The target was a bacterial bacteriocin-protection protein, and the binder was a 66-residue minibinder. All structures and binding effects described here were computed, and none was measured.

Target sequence: MTTHSARTAAEWRDWLAAHSGTEREIWLVIQHKDSPVPSVGYGEAIEQALCFGWIDSHARKHDATSFRLRFTPRRPGSNWSRVNQERAARMIERGLMTERGQEQIDLAKARGAFPPRPVSPEACASRAGGSSGSSPRG

Starting binder sequence: QEEYEYFDNAYDYAQRFLRRLRRRRRLSDSIARRLIRLMRRFEQGQISEEDFMIRIVFLQAEDEAQ

A model of the two together, with the target as the first chain:
């Protein structure tokens, strides 16, 4: 079990930039916010991994104030949660998404895992027909 | 085993833990009740995803120590 510690999101991103194209896994130690040891946060770690096409796959207790997250390359066909879709959108907006990360998003869109919000004249017309329309026009 | 261990978020991870407890016929255990309560609090927005995740992991460690 190879473990890694990163004091900041930038240190974690440096590891991902250097190694995510060739390594198959890493266990990242995440400190609870009450720990005196500096650590990248849970949400920040996932955001950075998504930028390189990586995903968390398992978790284990490390010590009384920390746990380990197993990160691996995302496989084609993996599901995308709404939370991770929102993370990906923010990382694209910030200009932090990489080509490998975007490739995983494109694959997911191609199979409908990022379903578009359809906006059609039919949908607008059926709203007038008494459905409880909450479809935004995009 | 990579496909079985993937999770997209902490809630998915908790569901997998609960499914393991069900397979082992332990849904009446204190561990299972505590896990279900944590899942409800997360669904209701009462705890953050980070706090939820660490509580699941510690509960998992408690279960494994038995």

The site centred on target strand residues I55 to K61, together with H32, Y42, F67 and the basic residues R74, R75 and R87. The binder's N-terminal loop lay against it through Y6, F7 and D8, while helix 1 contributed Y13. Helix 3 presented a hydrophobic face of M53, I54, V57 and F58, flanked by salt bridges from E49 and E64. This design was the first baseline, the best binder so far against which mutations were judged.

Round 1 changed N to S at position 9 and Q to E at position 60. Swapped into the baseline, the pair did not alter predicted binding. Binder Q60 had hydrogen-bonded to the backbone of target A59, whereas E60 only grazed that residue, and loop position 9 stayed marginal. The lost bond appeared dispensable here, and neither mutation was kept.

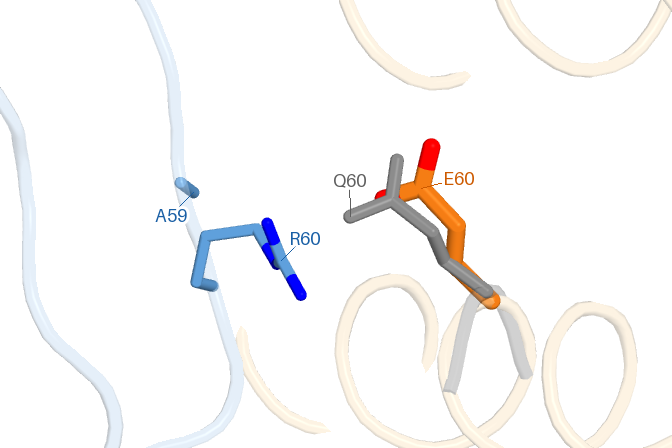
Q to E at position 60 beside target A59 and R60, with the old side chain gray, the new one orange and target residues blue. These views use one predicted model apiece and draw its polar contacts as dashes; the description keeps to bonds found in a majority of the models.

Round 2 combined Y to F at position 13, E to H at position 50 and Q to E at position 60. The binder bearing them was predicted to perform like the baseline, which stayed in place. On helix 3, E50 had simply rested against target Y42, while H50 hydrogen-bonded to the backbones of target Q31 and Y42. However, F13 lacked the hydroxyl that had bonded to target H58 and A59, and position 60 again lost its bond. Gains and losses may have cancelled.

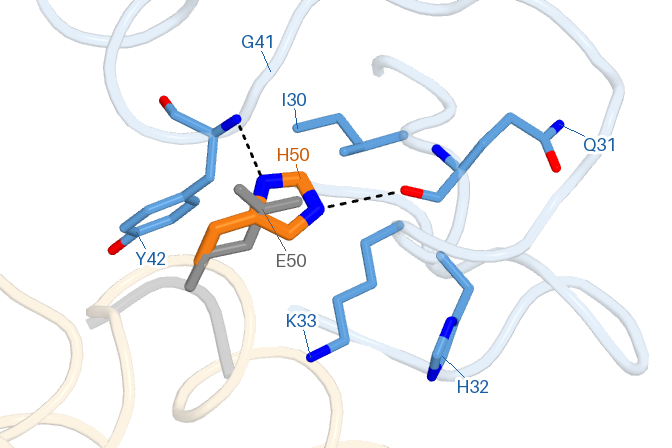
E to H at position 50, with target I30 to K33, G41 and Y42.

Round 3 changed E to F at position 50. Predicted effect on affinity: detrimental. The ring kept contact with target Y42 and reached target I30 and H32, while binder Y6 lost target S57. Broader contact did not help, perhaps because a nonpolar ring could not satisfy the target backbone groups nearby.

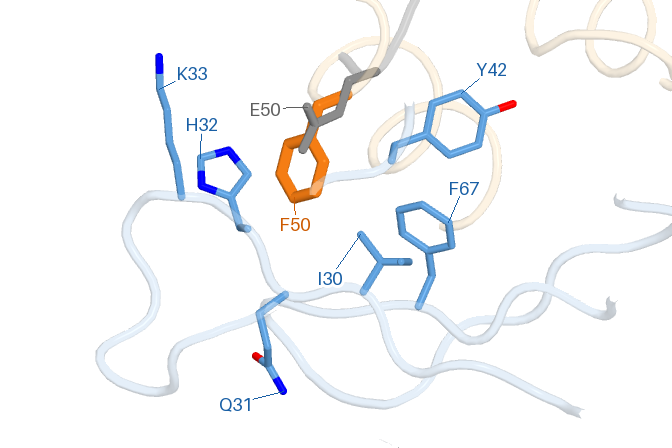
E to F at position 50, with target I30 to K33, Y42 and F67.

In round 4, introducing A to F at position 10 lowered the modelled affinity. This helix 1 alanine had lightly touched target Y42, and phenylalanine made only glancing contact with target Y42 and D56. The binder shifted, separating its Y13 from target A59 and its Y6 from target S57. There was probably too little room for a large side chain.

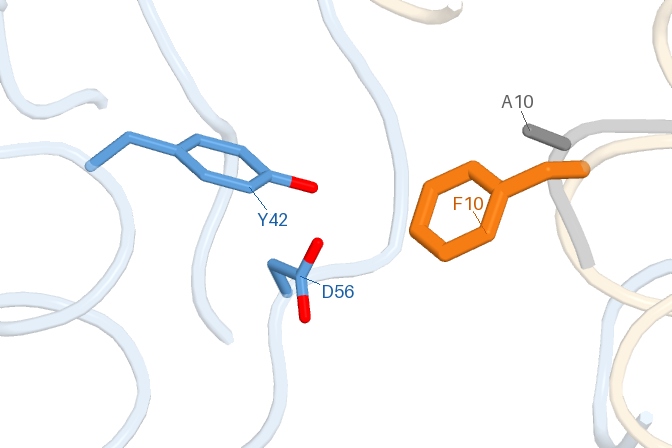
A to F at position 10 near target Y42 and D56, with the old binder laid onto the new pose.

Round 5 changed E to K at position 2. With this mutation, the complex was expected to be as stable as before. The charge reversal removed a salt bridge to target R75, and binder Y13 stopped packing against target H58. A bridge so near the chain's end, where motion is common, probably contributed little. The baseline kept E2.

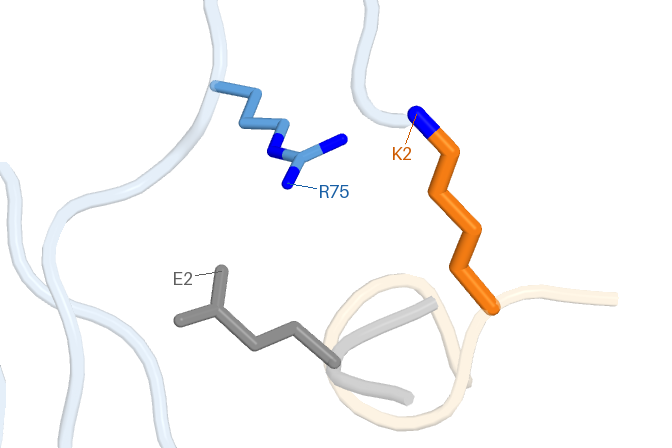
E to K at position 2 near target R75, with the old binder overlaid on the new pose.

Round 6 swapped F to V at position 58 into the baseline, leaving predicted binding unaltered. The helix 3 ring had lain against target K61 and A64, but valine found no lasting partner. Binder N9 gained a hydrogen bond to target S81. The ring seemed inessential, though the mutation was not adopted.

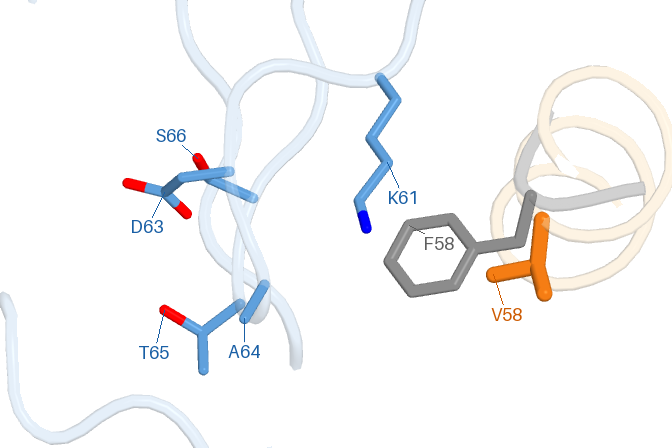
F to V at position 58, with target K61 and D63 to S66.

In round 7, the binder bearing N to S at position 9 and I to T at position 54 matched the baseline in the predictions. On helix 3, threonine retained isoleucine's contact with target H32 but lost target F67, while binder S9 merely brushed target Y42. The starting design remained the baseline.

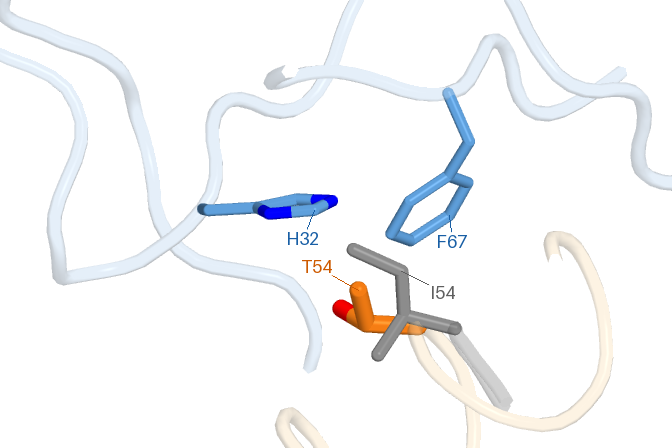
I to T at position 54, with target H32 and F67.

Round 8 changed F to N at position 7 and N to L at position 9. Computed effect on affinity: detrimental. Binder F7 had covered target D56, S57 and H58, whereas N7 only skimmed target I55 and N84, and L9 made no persistent contact. The binder moved, and its Q60 lost the bond to target A59. Weaker loop packing was a plausible cause, but the two mutations were not separated.

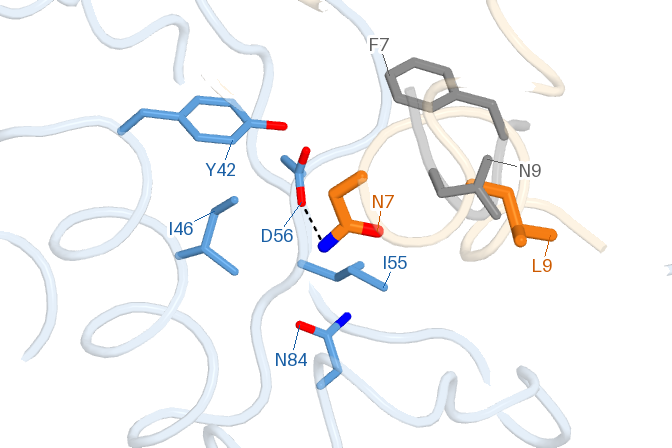
F to N at position 7 and N to L at position 9 near target Y42, I55, D56 and N84, with the old binder overlaid on the new pose.

Round 9 introduced Y to F at position 13, S to D at position 48 and E to H at position 50, which together raised predicted affinity. In the loop before helix 3, S48 had lacked a steady partner, but D48 formed a salt bridge with target K33. Binder H50 again bonded to the backbones of target Q31 and Y42, and also leaned on target K33. Binder F13 gave up tyrosine's hydrogen bonds but stayed against target A59. Unlike round 2, this design had D48 and retained Q60, so either difference could have mattered. All three mutations entered the baseline.

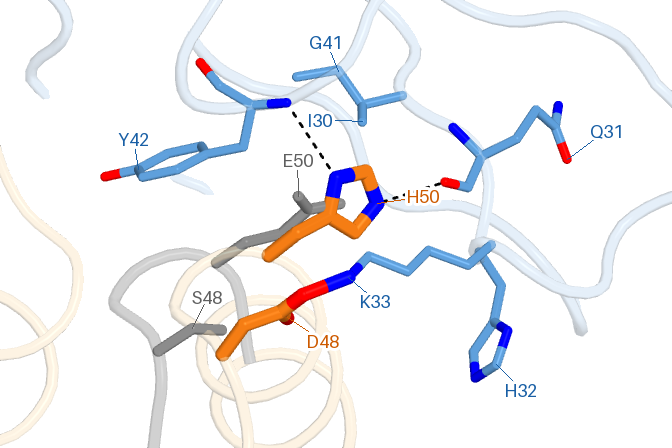
E to H at position 50 and S to D at position 48, with target I30 to K33, G41 and Y42.

Round 10 changed E to H at position 5, F to D at position 7 and D to S at position 51. The resulting complex was expected to be as stable as the baseline. Binder D7 traded the ring's contacts for a salt bridge to target R74 and hydrogen bonds to target S81 and N84, which may have compensated. Binder H5 and S51 scarcely reached the target. Nothing was carried forward.

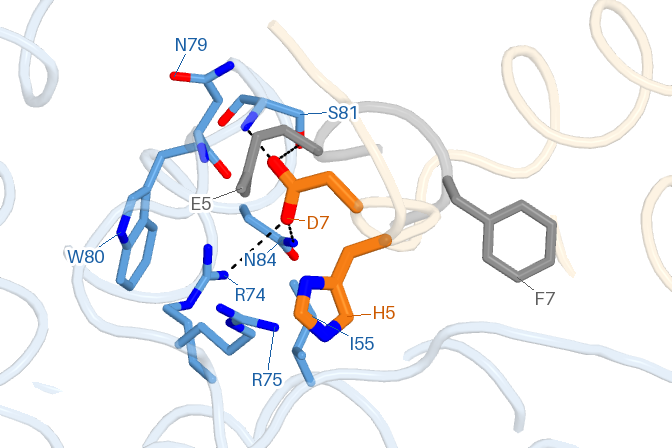
F to D at position 7 and E to H at position 5, with target I55, R74, W80, S81 and N84.

Round 11 paired F to V at position 7 with F to E at position 58. Swapped into the baseline, they did not change computed binding and were set aside. Binder V7 made only faint contacts, while E58 replaced aromatic packing with a salt bridge to target K61. As the pose moved, binder D51 paired with target K33 and binder H50 lost its bond to target Y42. The new charge pairs possibly offset the losses.

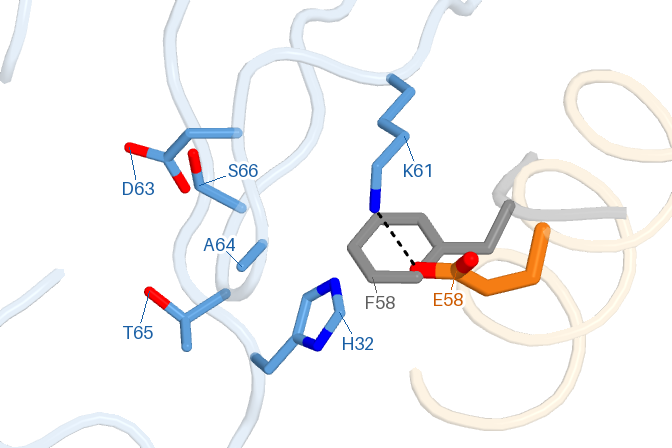
F to E at position 58, with target H32, K61 and D63 to S66.

In round 12, the binder bearing F to E at position 7 and A to D at position 61 was predicted to perform like the baseline and was not kept. In a shifted pose, binder D61 added a salt bridge to target K61, while binder E64 lost its bridge to target R60. Binder E7 had no stable contact, suggesting that loss of the ring need not always be costly.

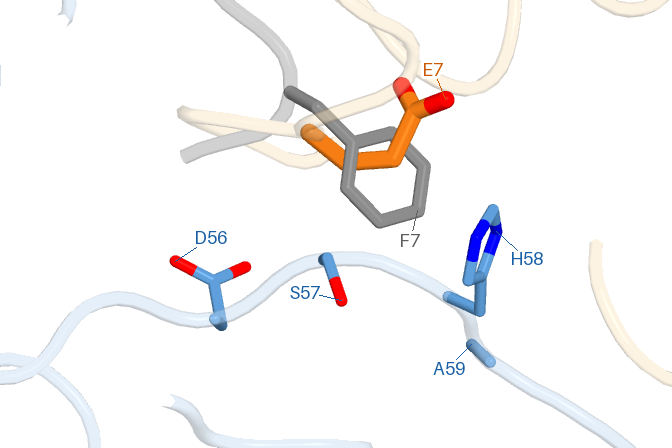
F to E at position 7, with target D56 to A59.

Round 13 changed I to T at position 54. Predicted effect on affinity: beneficial. As in round 7, threonine kept target H32 and lost target F67. This time binder H50 also reached target I30, and binder D51 formed a salt bridge with target K33. The smaller, more polar residue may have let this end of helix 3 settle once D48 and H50 were present, although round 7 also differed at positions 9 and 13. T54 joined the baseline.

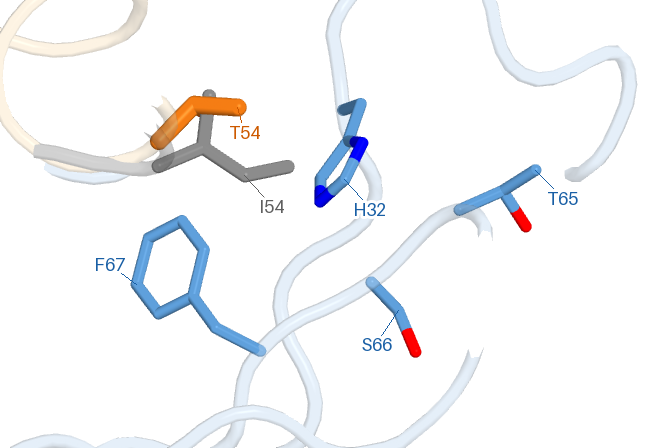
I to T at position 54, with target H32 and T65 to F67.

In round 14, introducing D to T at position 8, D to E at position 48 and Q to M at position 60 lowered the expected affinity. Binder D8 had hydrogen-bonded to target S81 and N84, and T8 kept N84 but lost S81. Binder E48 preserved the bridge to target K33, whereas M60 lost the bond to target A59, and the pose shifted. The missing polar contacts were a likely cause, but no single mutation could be blamed.

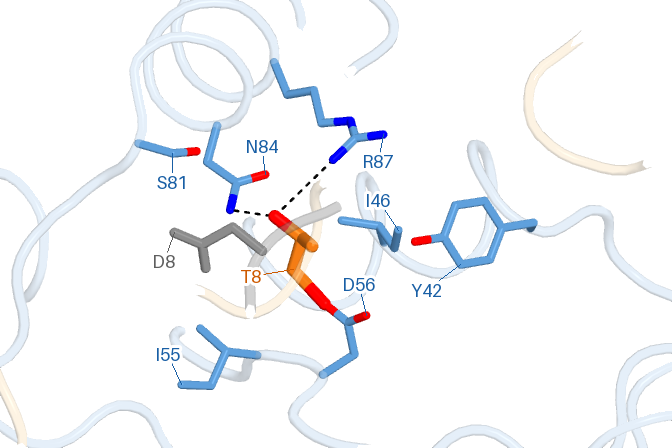
D to T at position 8, with target D56, S81, N84 and R87.

Round 15 changed R to K at position 24. With this mutation, the modelled complex was as stable as before. The pose moved, but neither helix 1 side chain engaged the target and the charge was conserved. The baseline kept R24.

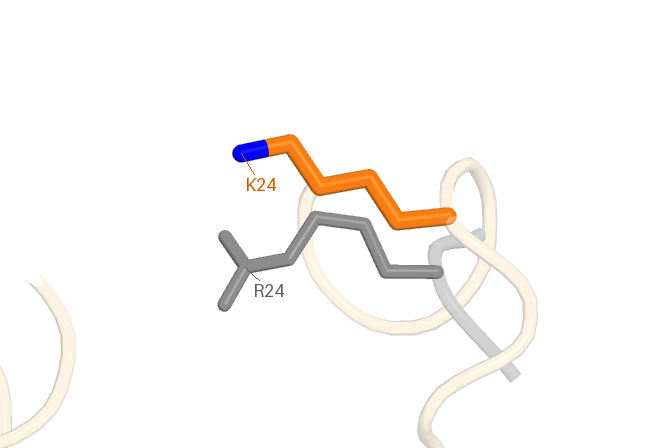
R to K at position 24, with no target residue close enough to draw.

Round 16 swapped R to A at position 55 into the baseline without altering predicted binding. The binder shifted, but this helix 3 position had no lasting target contact before or after. The baseline was unchanged.

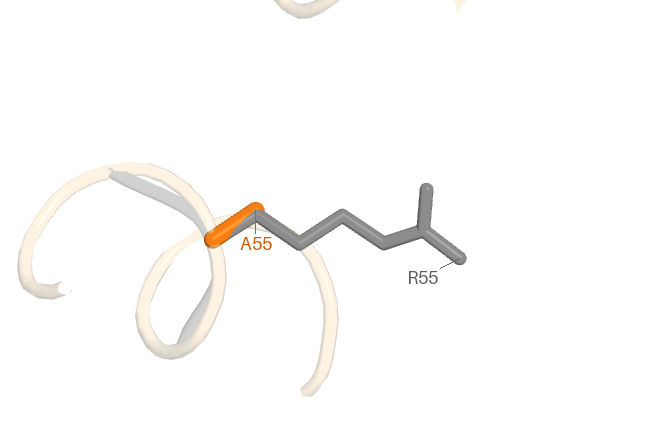
R to A at position 55, with the old binder overlaid on the new pose and no target residue nearby.

In round 17, the binder bearing R to A at position 55 and F to L at position 58 was predicted to outperform the baseline. Binder F58 by then rested against target H32, and the smaller leucine did the same. Binder A55 stayed off the target, and H50 lost target I30. Since A55 alone had been neutral, the gain pointed to leucine or to the combination, but the contacts did not explain it. Both mutations were kept.

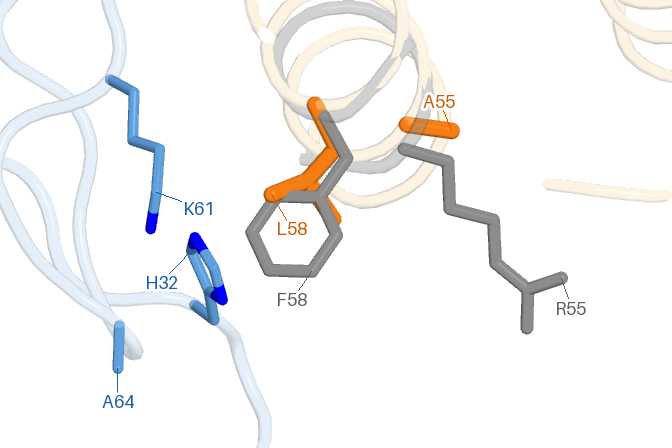
F to L at position 58 and R to A at position 55, with target H32, K61 and A64.

The round 17 binder was the best overall, with a confidently modelled interface and far better predicted binding than the start. It carried F13, D48, H50, T54, A55 and L58.

Final binder sequence: QEEYEYFDNAYDFAQRFLRRLRRRRRLSDSIARRLIRLMRRFEQGQIDEHDFMTAIVLLQAEDEAQ

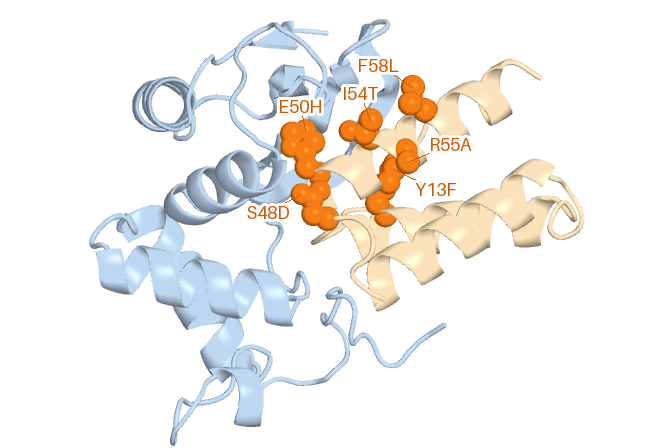
The whole final complex, with the target pale blue, the binder pale orange and side chains that differ from the start as orange spheres.

The predictions favored a hydrophobic centre edged with acidic residues. Binder M53 and V57, never varied, together covered target Y42, F67 and A59 to K61. Around them, binder D8 paired with target R74, D48 and D51 with target K33, E49 with target R87, and E64 with target R60. The preferred helix 3 had a hydrogen-bonding histidine at position 50, a small threonine at 54 and leucine at 58 against target H32, and glutamine at 60 facing the target backbone. Binder Y4, Y6 and F7 supplied aromatic packing, although position 7 accepted several replacements in combination, and F13 rested on target A59. The predictions disfavored phenylalanine at position 10 or 50, asparagine at 7 combined with leucine at 9, and the set of mutations that removed hydrogen bonds from positions 8 and 60 together.